Side-chain swaps in a minibinder against Ostreolysin A6

The target is Ostreolysin A6: MAYAQWVIIIIHNVGSQDVKIKNLKASWGKLHADGDKDAEVSASNYEGKIVKPDEKLQINACGRSDAAEGTTGTFDLVDPADGDKQVRHFYWDCPWGSKTNTWTVSGSNTKWMIEYSGQNLDSGALGTITVDTLKKGN

The starting minibinder is: LEAMLKRMSEIMLRMLYLKLKHAPQNPISQQIIQIVEQLIQQKKDAGGADENEMSDDAGEALIQAVLERVKQQ

Here is the predicted structure of the unmutated complex.
């Protein structure tokens, strides 16, 4: 079945401060246009994009149809009001061949609250992961 | 409960919202989420803090109490 390995990552800024995406990379598979896994898009389209309060940013990734290849990648969320200091680092892996999936979120920026859900950590597609971001007040 | 939530700051309400939204769902958590969404909108419409807002420490304690109650369902 074509493109059985996929992930959709929806970043939703629920706070009142901007967050920025940097360093998006699909090391296996490709990024693609919404609703069209045949339409590959460049990771450079995301570099430095600001997710404003109440905005969403969607990342779509899948395997390649011409190889036995799943989708693997990484990106950072950074704080543009704090010198692009890392908020969190994200890693996904949806491997080809009926293996289990991986979704990890690392980083320790205590000024930010990050919650996520929707990941399938068994076999099959990783699915749609929502990531809500909130810069805490003080 | 709703009376206590009304005294939370907007930021504390948003923190509660995120924790509830991404926790396992049940009818109680869904009800509280709806209340919290309405309160966040009311805070936005009012344009800021009021004098009756609880402290950040009290707000954080209330968040933990709500999460614990929801888990016990």
């Amino acid at each position: 079945m074509a493109y059985a390995q996929w992930v959709i990552i929806i970043i939703h800024n629920v706070g009142s401060q901007d967050v920025k995406i940097k360093n998006l990379k699909a090391s296996w598979g490709k990024l693609h246009a919404d609703g069209d896994k045949d339409a590959e898009v460049s990771a450079s389209n995301y570099e430095g994009k600001i997710v404003k309060p109440d905005e969403k940013l969607q990342i779509n990734a899948c395997g390649r149809s011409d190889a036995a290849e799943g989708t693997t990648g990484t990106f950072d969320l950074v704080d543009p009001a704090d010198g692009d200091k890392q908020v969190r680092h994200f890693y996904w892996d949806c491997p080809w061949g009926s293996k289990t999936n991986t979704w990890t979120v690392s980083g320790s920026n205590t000024k930010w609250m990050i919650e996520y859900s929707g990941q399938n950590l068994d076999s099959g597609a990783l699915g749609t992961i929502t990531v809500d971001t909130l810069k805490k007040g003080n | 409960l709703e009376a206590m939530l009304k005294r939370m700051s907007e930021i504390m309400l948003r923190m509660l919202y995120l924790k509830l939204k991404h926790a396992p769902q049940n009818p109680i958590s869904q009800q509280i989420i709806q209340i919290v969404e309405q309160l966040i909108q009311q805070k936005k419409d009012a344009g800021g803090a009021d004098e009756n807002e609880m402290s950040d420490d009290a707000g954080e304690a209330l968040i933990q109490a709500v999460l614990e109650r929801v888990k016990q369902q």

Nothing here is measured; every structure and every effect on binding is a prediction.

Next to the starting design, our first reference, the K21R+H22N candidate is predicted to bind the target better. Both swaps sit on binder helix 2. Arg21 keeps the salt bridge that Lys21 makes with target Asp132 and also rests against that residue. His22 spreads over target Glu115, Tyr116, Ser117, Thr130 and Asp132, whereas the smaller Asn22 retains just the Glu115 contact and a hydrogen bond to Asp132.

Elsewhere, binder Arg14 gains a backbone hydrogen bond to target Gly15 and a salt bridge to Asp54, while binder Leu18 loses target Leu134 and binder Lys19 loses its bridge to Glu115. The helix may be settling differently, but neither swap can take the credit alone. Both carry forward into the new reference.

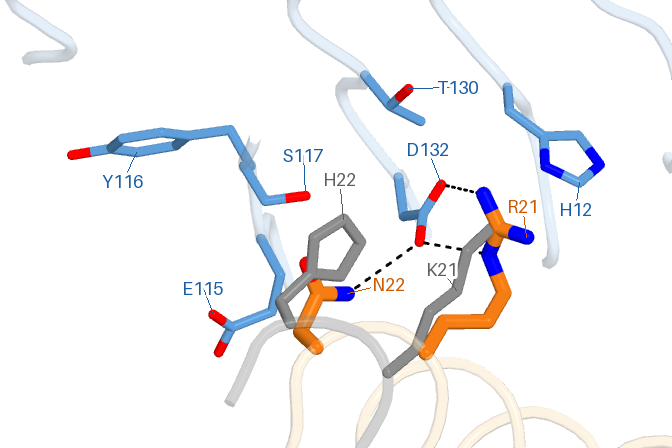
K21R+H22N near target His12, Glu115, Ser117 and Asp132, with old side chains in gray, new ones in orange and target residues in blue. Each close-up shows one of several predicted models, with close polar atoms joined by dashes; a bond that most other predictions lack is treated as absent in the text.

With N22W in place, predicted binding is weaker than for the reference. Like Asn22, the tryptophan touches target Glu115 and hydrogen bonds to Asp132, and it also reaches Tyr116 and Ser117. The added contacts don't explain the drop, though a bulky ring may be awkward beside these acidic residues. Asn22 stays.

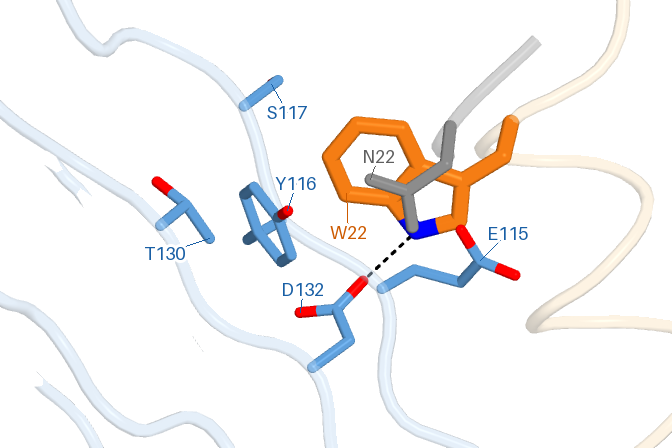
N22W beside target Glu115, Tyr116, Ser117 and Asp132.

Given L18M+E37K, the model would expect essentially unaltered binding. On helix 2, Leu18 lies against target Val14, Met113, Glu115 and Asp132. Methionine gives up Val14 and adds Ile114, Thr133 and Leu134. Position 37, on binder helix 3, makes no lasting target contact as either glutamate or lysine. Methionine's flexibility may offset its wider reach, although the pairing leaves each swap's effect uncertain. Neither is kept.

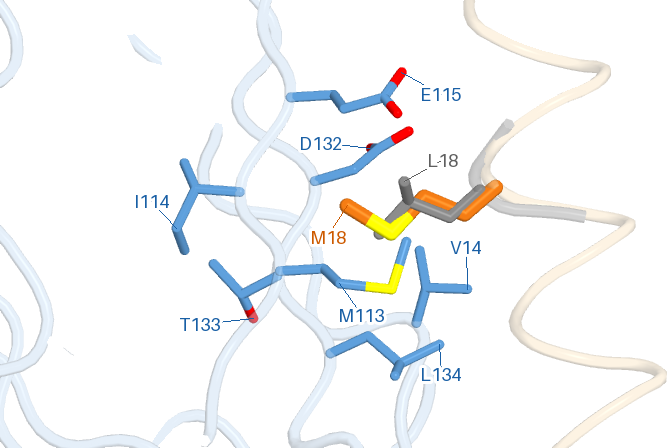
L18M among target Val14, Met113, Glu115, Asp132 and Leu134.

In the N22K candidate, the binder's modelled hold on the target is much weaker. Lysine forms a salt bridge with target Glu115 but lacks the hydrogen bond that Asn22 gives to Asp132. A positive charge looks attractive between acidic residues, yet a short, well-placed amide seems to be worth more here. The reference is unchanged.

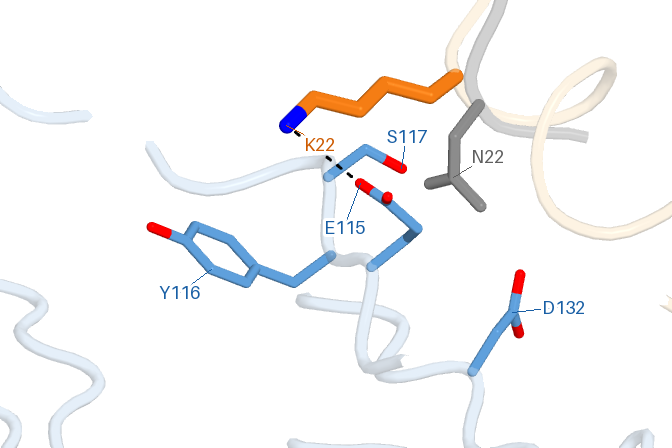
N22K beside target Glu115, Tyr116, Ser117 and Asp132.

L18F in the binder: likely a better binder than the reference, by prediction. Phenylalanine keeps leucine's contacts with target Met113, Glu115 and Asp132, and trades Val14 for Ile114, Thr133 and Leu134. Binder Arg14 also picks up target Ser16, and binder Arg21 gains a hydrogen bond to target His12. Methionine reaches the same patch without an evident benefit, so the advantage probably comes from laying a rigid, flat, nonpolar ring across these strands. Phe18 joins the reference.

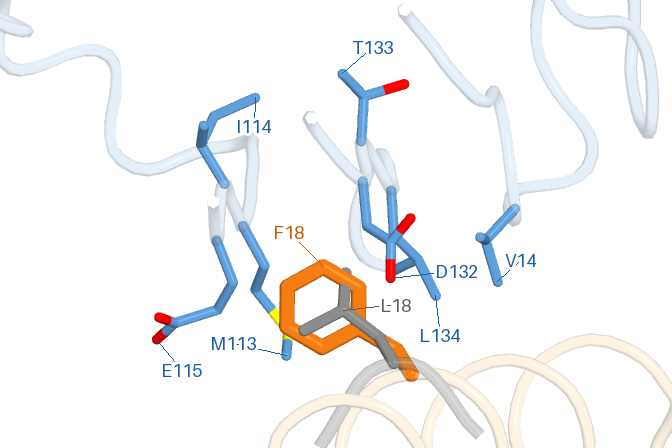
L18F among target Met113, Ile114, Glu115, Asp132, Thr133 and Leu134.

Compared with that new reference, the R14L candidate is predicted to bind far worse. Arg14, on helix 2, hydrogen bonds to the backbone of target loop residues Val14 and Gly15, leans on Gly15 and Ser16, and pairs with Asp54. Leucine's side chain offers neither hydrogen bonds nor charge, which plausibly explains why the binder can no longer be placed reliably. Arg14 stays.

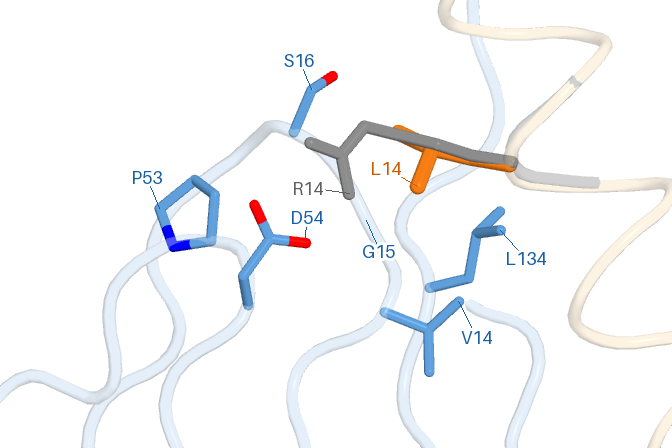
R14L overlaid on the reference pose, near target Val14, Gly15, Ser16 and Asp54.

With R21N in place, computed binding is much weaker than for the reference. Binder Arg21 links target His12, through a hydrogen bond, with Asp132, through a salt bridge. The asparagine version yields no trustworthy complex. A neutral side chain this short presumably cannot span those partners, and the swap is dropped.

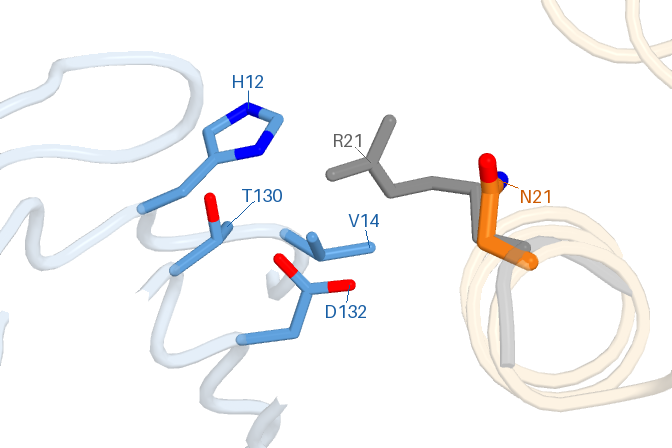
R21N overlaid on the reference pose, near target His12, Val14, Thr130 and Asp132.

Given F18H, the model would expect greatly diminished binding. The binder takes up a different pose, with His18 against target His12 and Val14 instead of the strand patch around Met113 and Leu134 that Phe18 covers. Histidine is flat too, but it is smaller and more polar, so a ring alone appears insufficient. Phe18 stays.

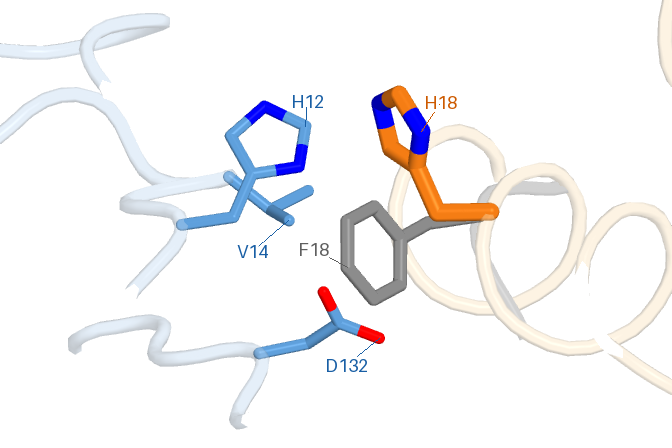
F18H with the old binder overlaid on the new pose, near target His12, Val14 and Asp132.

In the Y17E candidate, the predicted hold on the target is far weaker. Tyr17, on helix 2, rests against target Val14, and with glutamate there the binding arrangement becomes uncertain. The swap replaces an aromatic cover for a nonpolar side chain with a charge that prefers water, which may be why it costs so much. Tyr17 is retained.

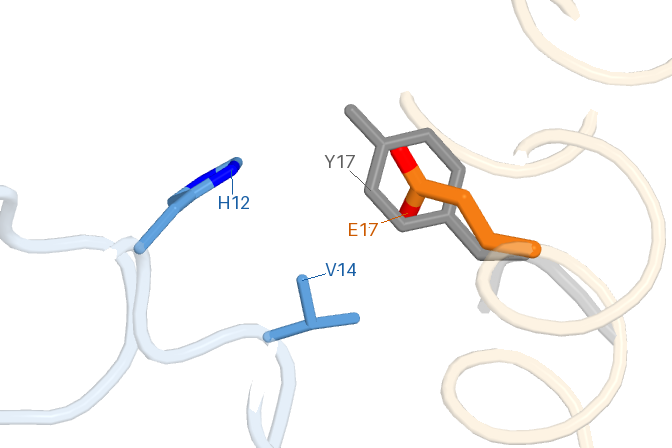
Y17E overlaid on the reference pose, beside target His12 and Val14.

R21H in the binder: predicted to be a much poorer binder than the reference. No dependable pose emerges to take the place of arginine's links to target His12 and Asp132. Histidine can form hydrogen bonds, but like asparagine it is shorter and mostly uncharged, suggesting that this position needs reach, positive charge or both. Arg21 stays.

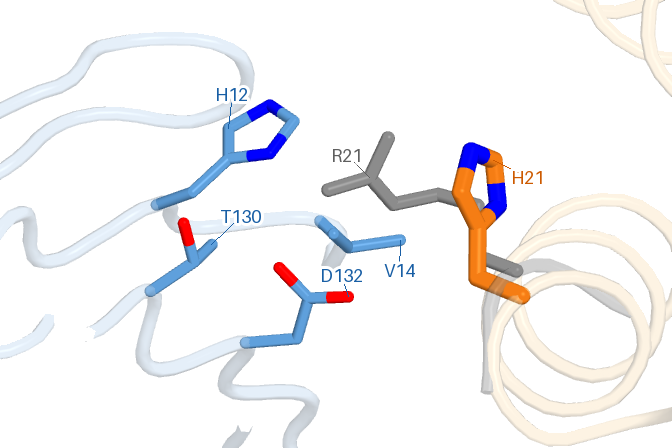
R21H overlaid on the reference pose, near target His12, Val14, Thr130 and Asp132.

Next to the reference, the K44H candidate binds far worse in the model. Lys44 reaches from binder helix 3 to form a salt bridge with target Asp54, the same residue that binder Arg14 engages. Histidine makes no persistent contact with the target. Losing that charge pair probably removes a support outside the main binding helix, and the swap is not kept.

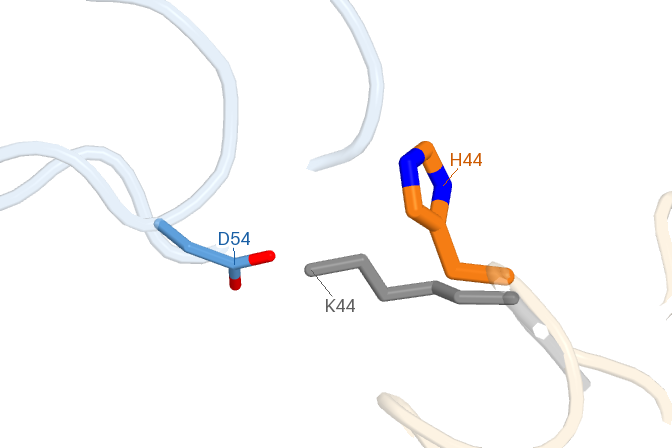
K44H shown with target Asp54.

With F18N in place, binding is expected to be much weaker than for the reference. Phe18 covers the target strands from Met113 to Glu115 and from Asp132 to Leu134, while the asparagine candidate has no convincing docked position. As with histidine, a smaller and more polar side chain seems a poor cover for this patch. The reference stands.

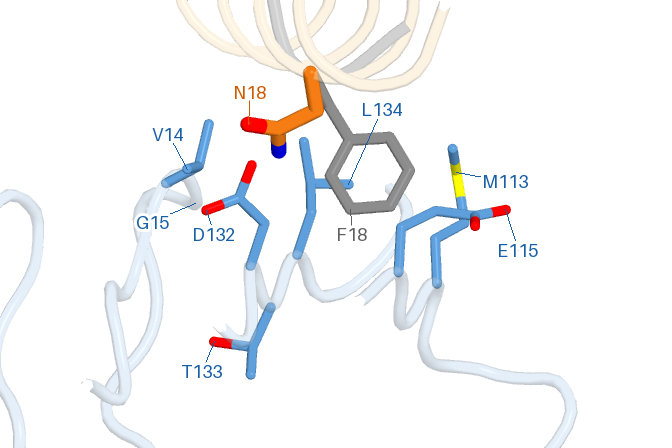
F18N overlaid on the reference pose, among target Val14, Met113, Glu115, Asp132 and Leu134.

Given R14G, the model would expect sharply diminished binding. Glycine removes the entire side chain that engages the target's Val14 to Ser16 loop and Asp54, and the complex cannot be modelled with confidence. Glycine may also loosen the helix, but helix-friendly leucine fares badly too, so the missing arginine interactions are the simpler explanation. The swap is discarded.

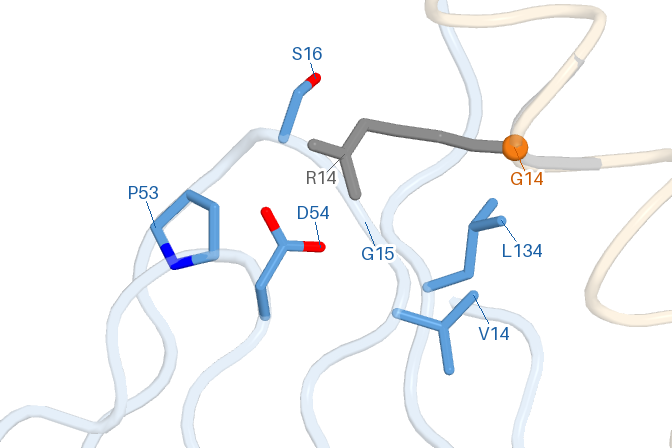
R14G overlaid on the reference pose, near target Val14, Gly15, Ser16 and Asp54.

In the K44T candidate, the computed hold on the target is weaker. Threonine is short and neutral, and it forms no stable contact to replace lysine's salt bridge with target Asp54. That again points to the value of the charge pair, although the contacts don't say why threonine costs less than histidine. Lys44 stays.

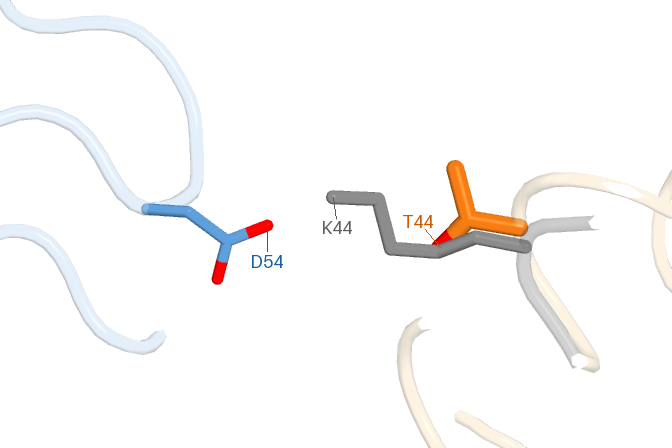
K44T shown with target Asp54.

R14T in the binder: expected to be a far poorer binder than the reference. The model finds no reliable way to seat it on the target. Threonine has a hydroxyl to offer, but it is uncharged and probably too short to reproduce arginine's bonds to the target loop backbone and Asp54. Arg14 remains.

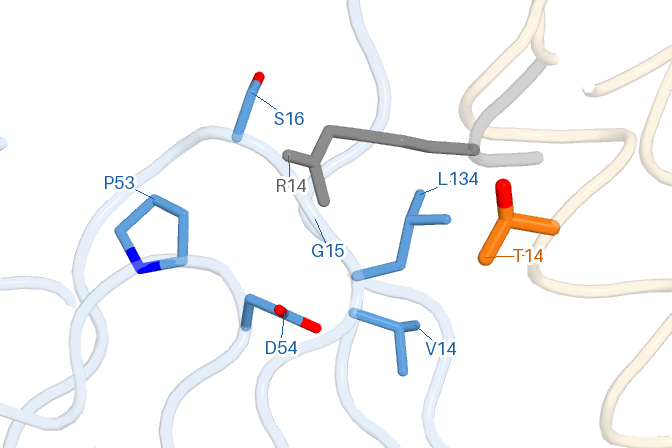
R14T near target Val14, Gly15, Ser16 and Asp54.

Set against the reference, the F18M candidate is predicted to bind worse. Methionine touches the same target strand residues as phenylalanine, though binder Arg14 loses its contact with target Ser16. The penalty is milder than for histidine or asparagine, which suggests that nonpolar character does part of the job and the ring's shape adds to it. Phe18 is kept.

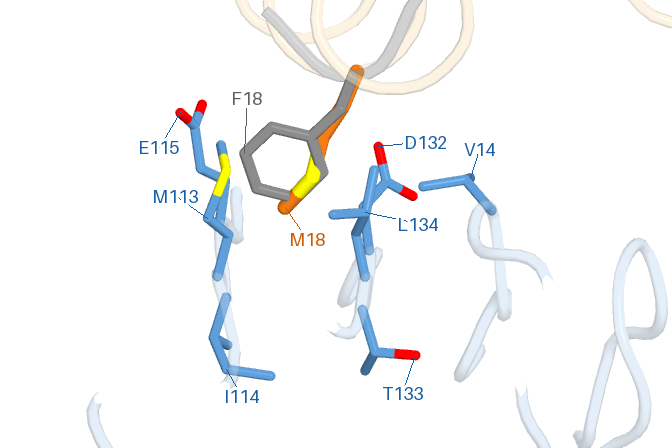
F18M among target Met113, Ile114, Glu115, Asp132, Thr133 and Leu134.

With I11Y in place, predicted binding is stronger than for the reference. In the reference, Ile11 on helix 2 touches only target Gly137. Tyrosine lies along Lys136, Gly137 and Asn138 at the end of the target chain and hydrogen bonds to the Gly137 backbone. A broad ring with a polar tip plausibly suits this loop because it supplies both surface and a partner for the backbone. Tyr11 joins the reference.

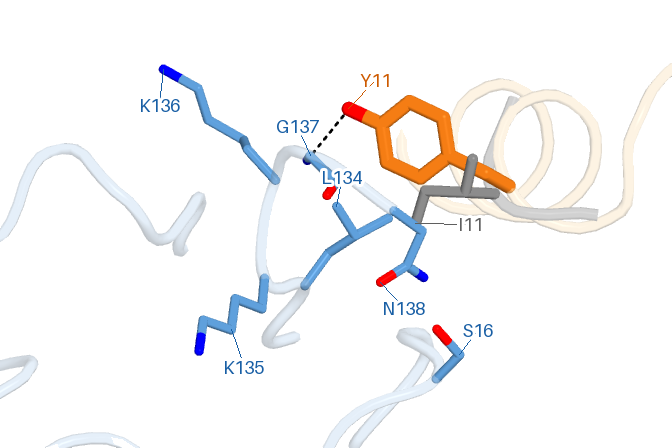
I11Y beside target Leu134, Lys136, Gly137 and Asn138.

Given F18Y, the model would expect greatly diminished binding. In the updated reference, Phe18 contacts target Val14, Met113, Ile114, Glu115, Asp132 and Leu134, and tyrosine keeps all but Ile114. So small a change hardly explains so large a loss. One possibility is that the added hydroxyl is crowded, or cut off from water without a good partner. Phe18 stays.

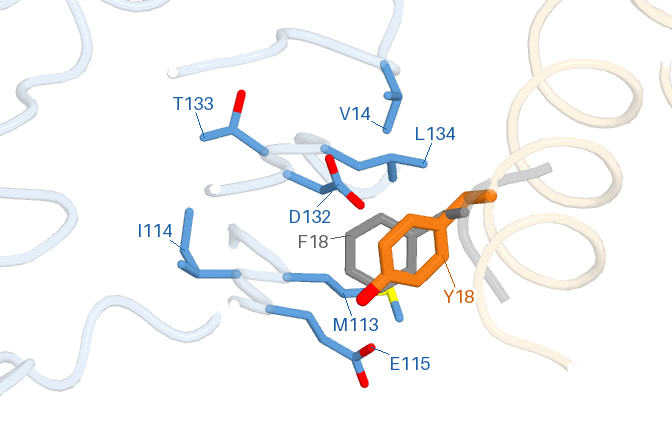
F18Y among target Val14, Met113, Ile114, Glu115, Asp132 and Leu134.

In the R14M candidate, the modelled hold on the target is far weaker. No well-defined complex results. Methionine is long and flexible like arginine, but it lacks the guanidinium group that bonds to the backbone of target Val14 and Gly15 and pairs with Asp54. Length alone appears to be no substitute, and the swap is dropped.

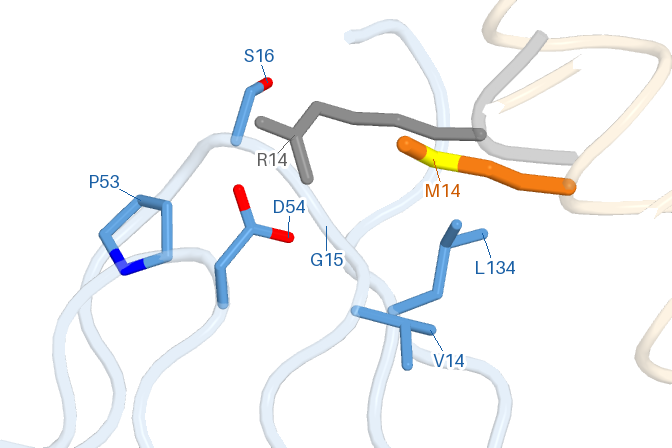
R14M overlaid on the reference pose, near target Val14, Gly15, Ser16 and Asp54.

The best design overall carries I11Y+L18F+K21R+H22N. It is predicted to bind far better than the starting design, and its interface is modelled with confidence.

Its sequence is: LEAMLKRMSEYMLRMLYFKLRNAPQNPISQQIIQIVEQLIQQKKDAGGADENEMSDDAGEALIQAVLERVKQQ

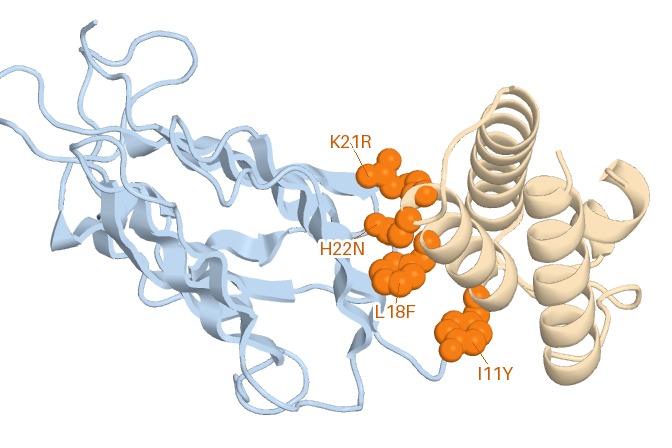
The whole final complex, with the target in pale blue, the binder in pale orange and the side chains that differ from the start as orange spheres.

For this face of Ostreolysin A6, the predictions favor a helix with a nonpolar ring at its center and positively charged anchors around it. Binder position 18 does best as phenylalanine, lying across the target strands that carry Met113 and Leu134. Binder Tyr17 covers target His12 and Val14, and binder Tyr11 follows the target's Lys136 to Asn138 tail and bonds to its backbone. Binder Met15 also touches target Met113, but no swap tests it.

Among the polar positions, the predictions favor arginine at 14 for the target's Val14 and Gly15 backbone and Asp54, arginine at 21 for target His12 and Asp132, and lysine at 44 as a further partner for Asp54. At binder position 22 they prefer a compact asparagine, hydrogen bonded to target Asp132, over tryptophan or lysine.

The changes to avoid, on these predictions, are neutral replacements at binder positions 14, 21 and 44, glutamate at 17, and polar groups at 18, even tyrosine's hydroxyl. Touching more of the target is not enough by itself: the favored side chains match the shape and polarity of the patch they meet.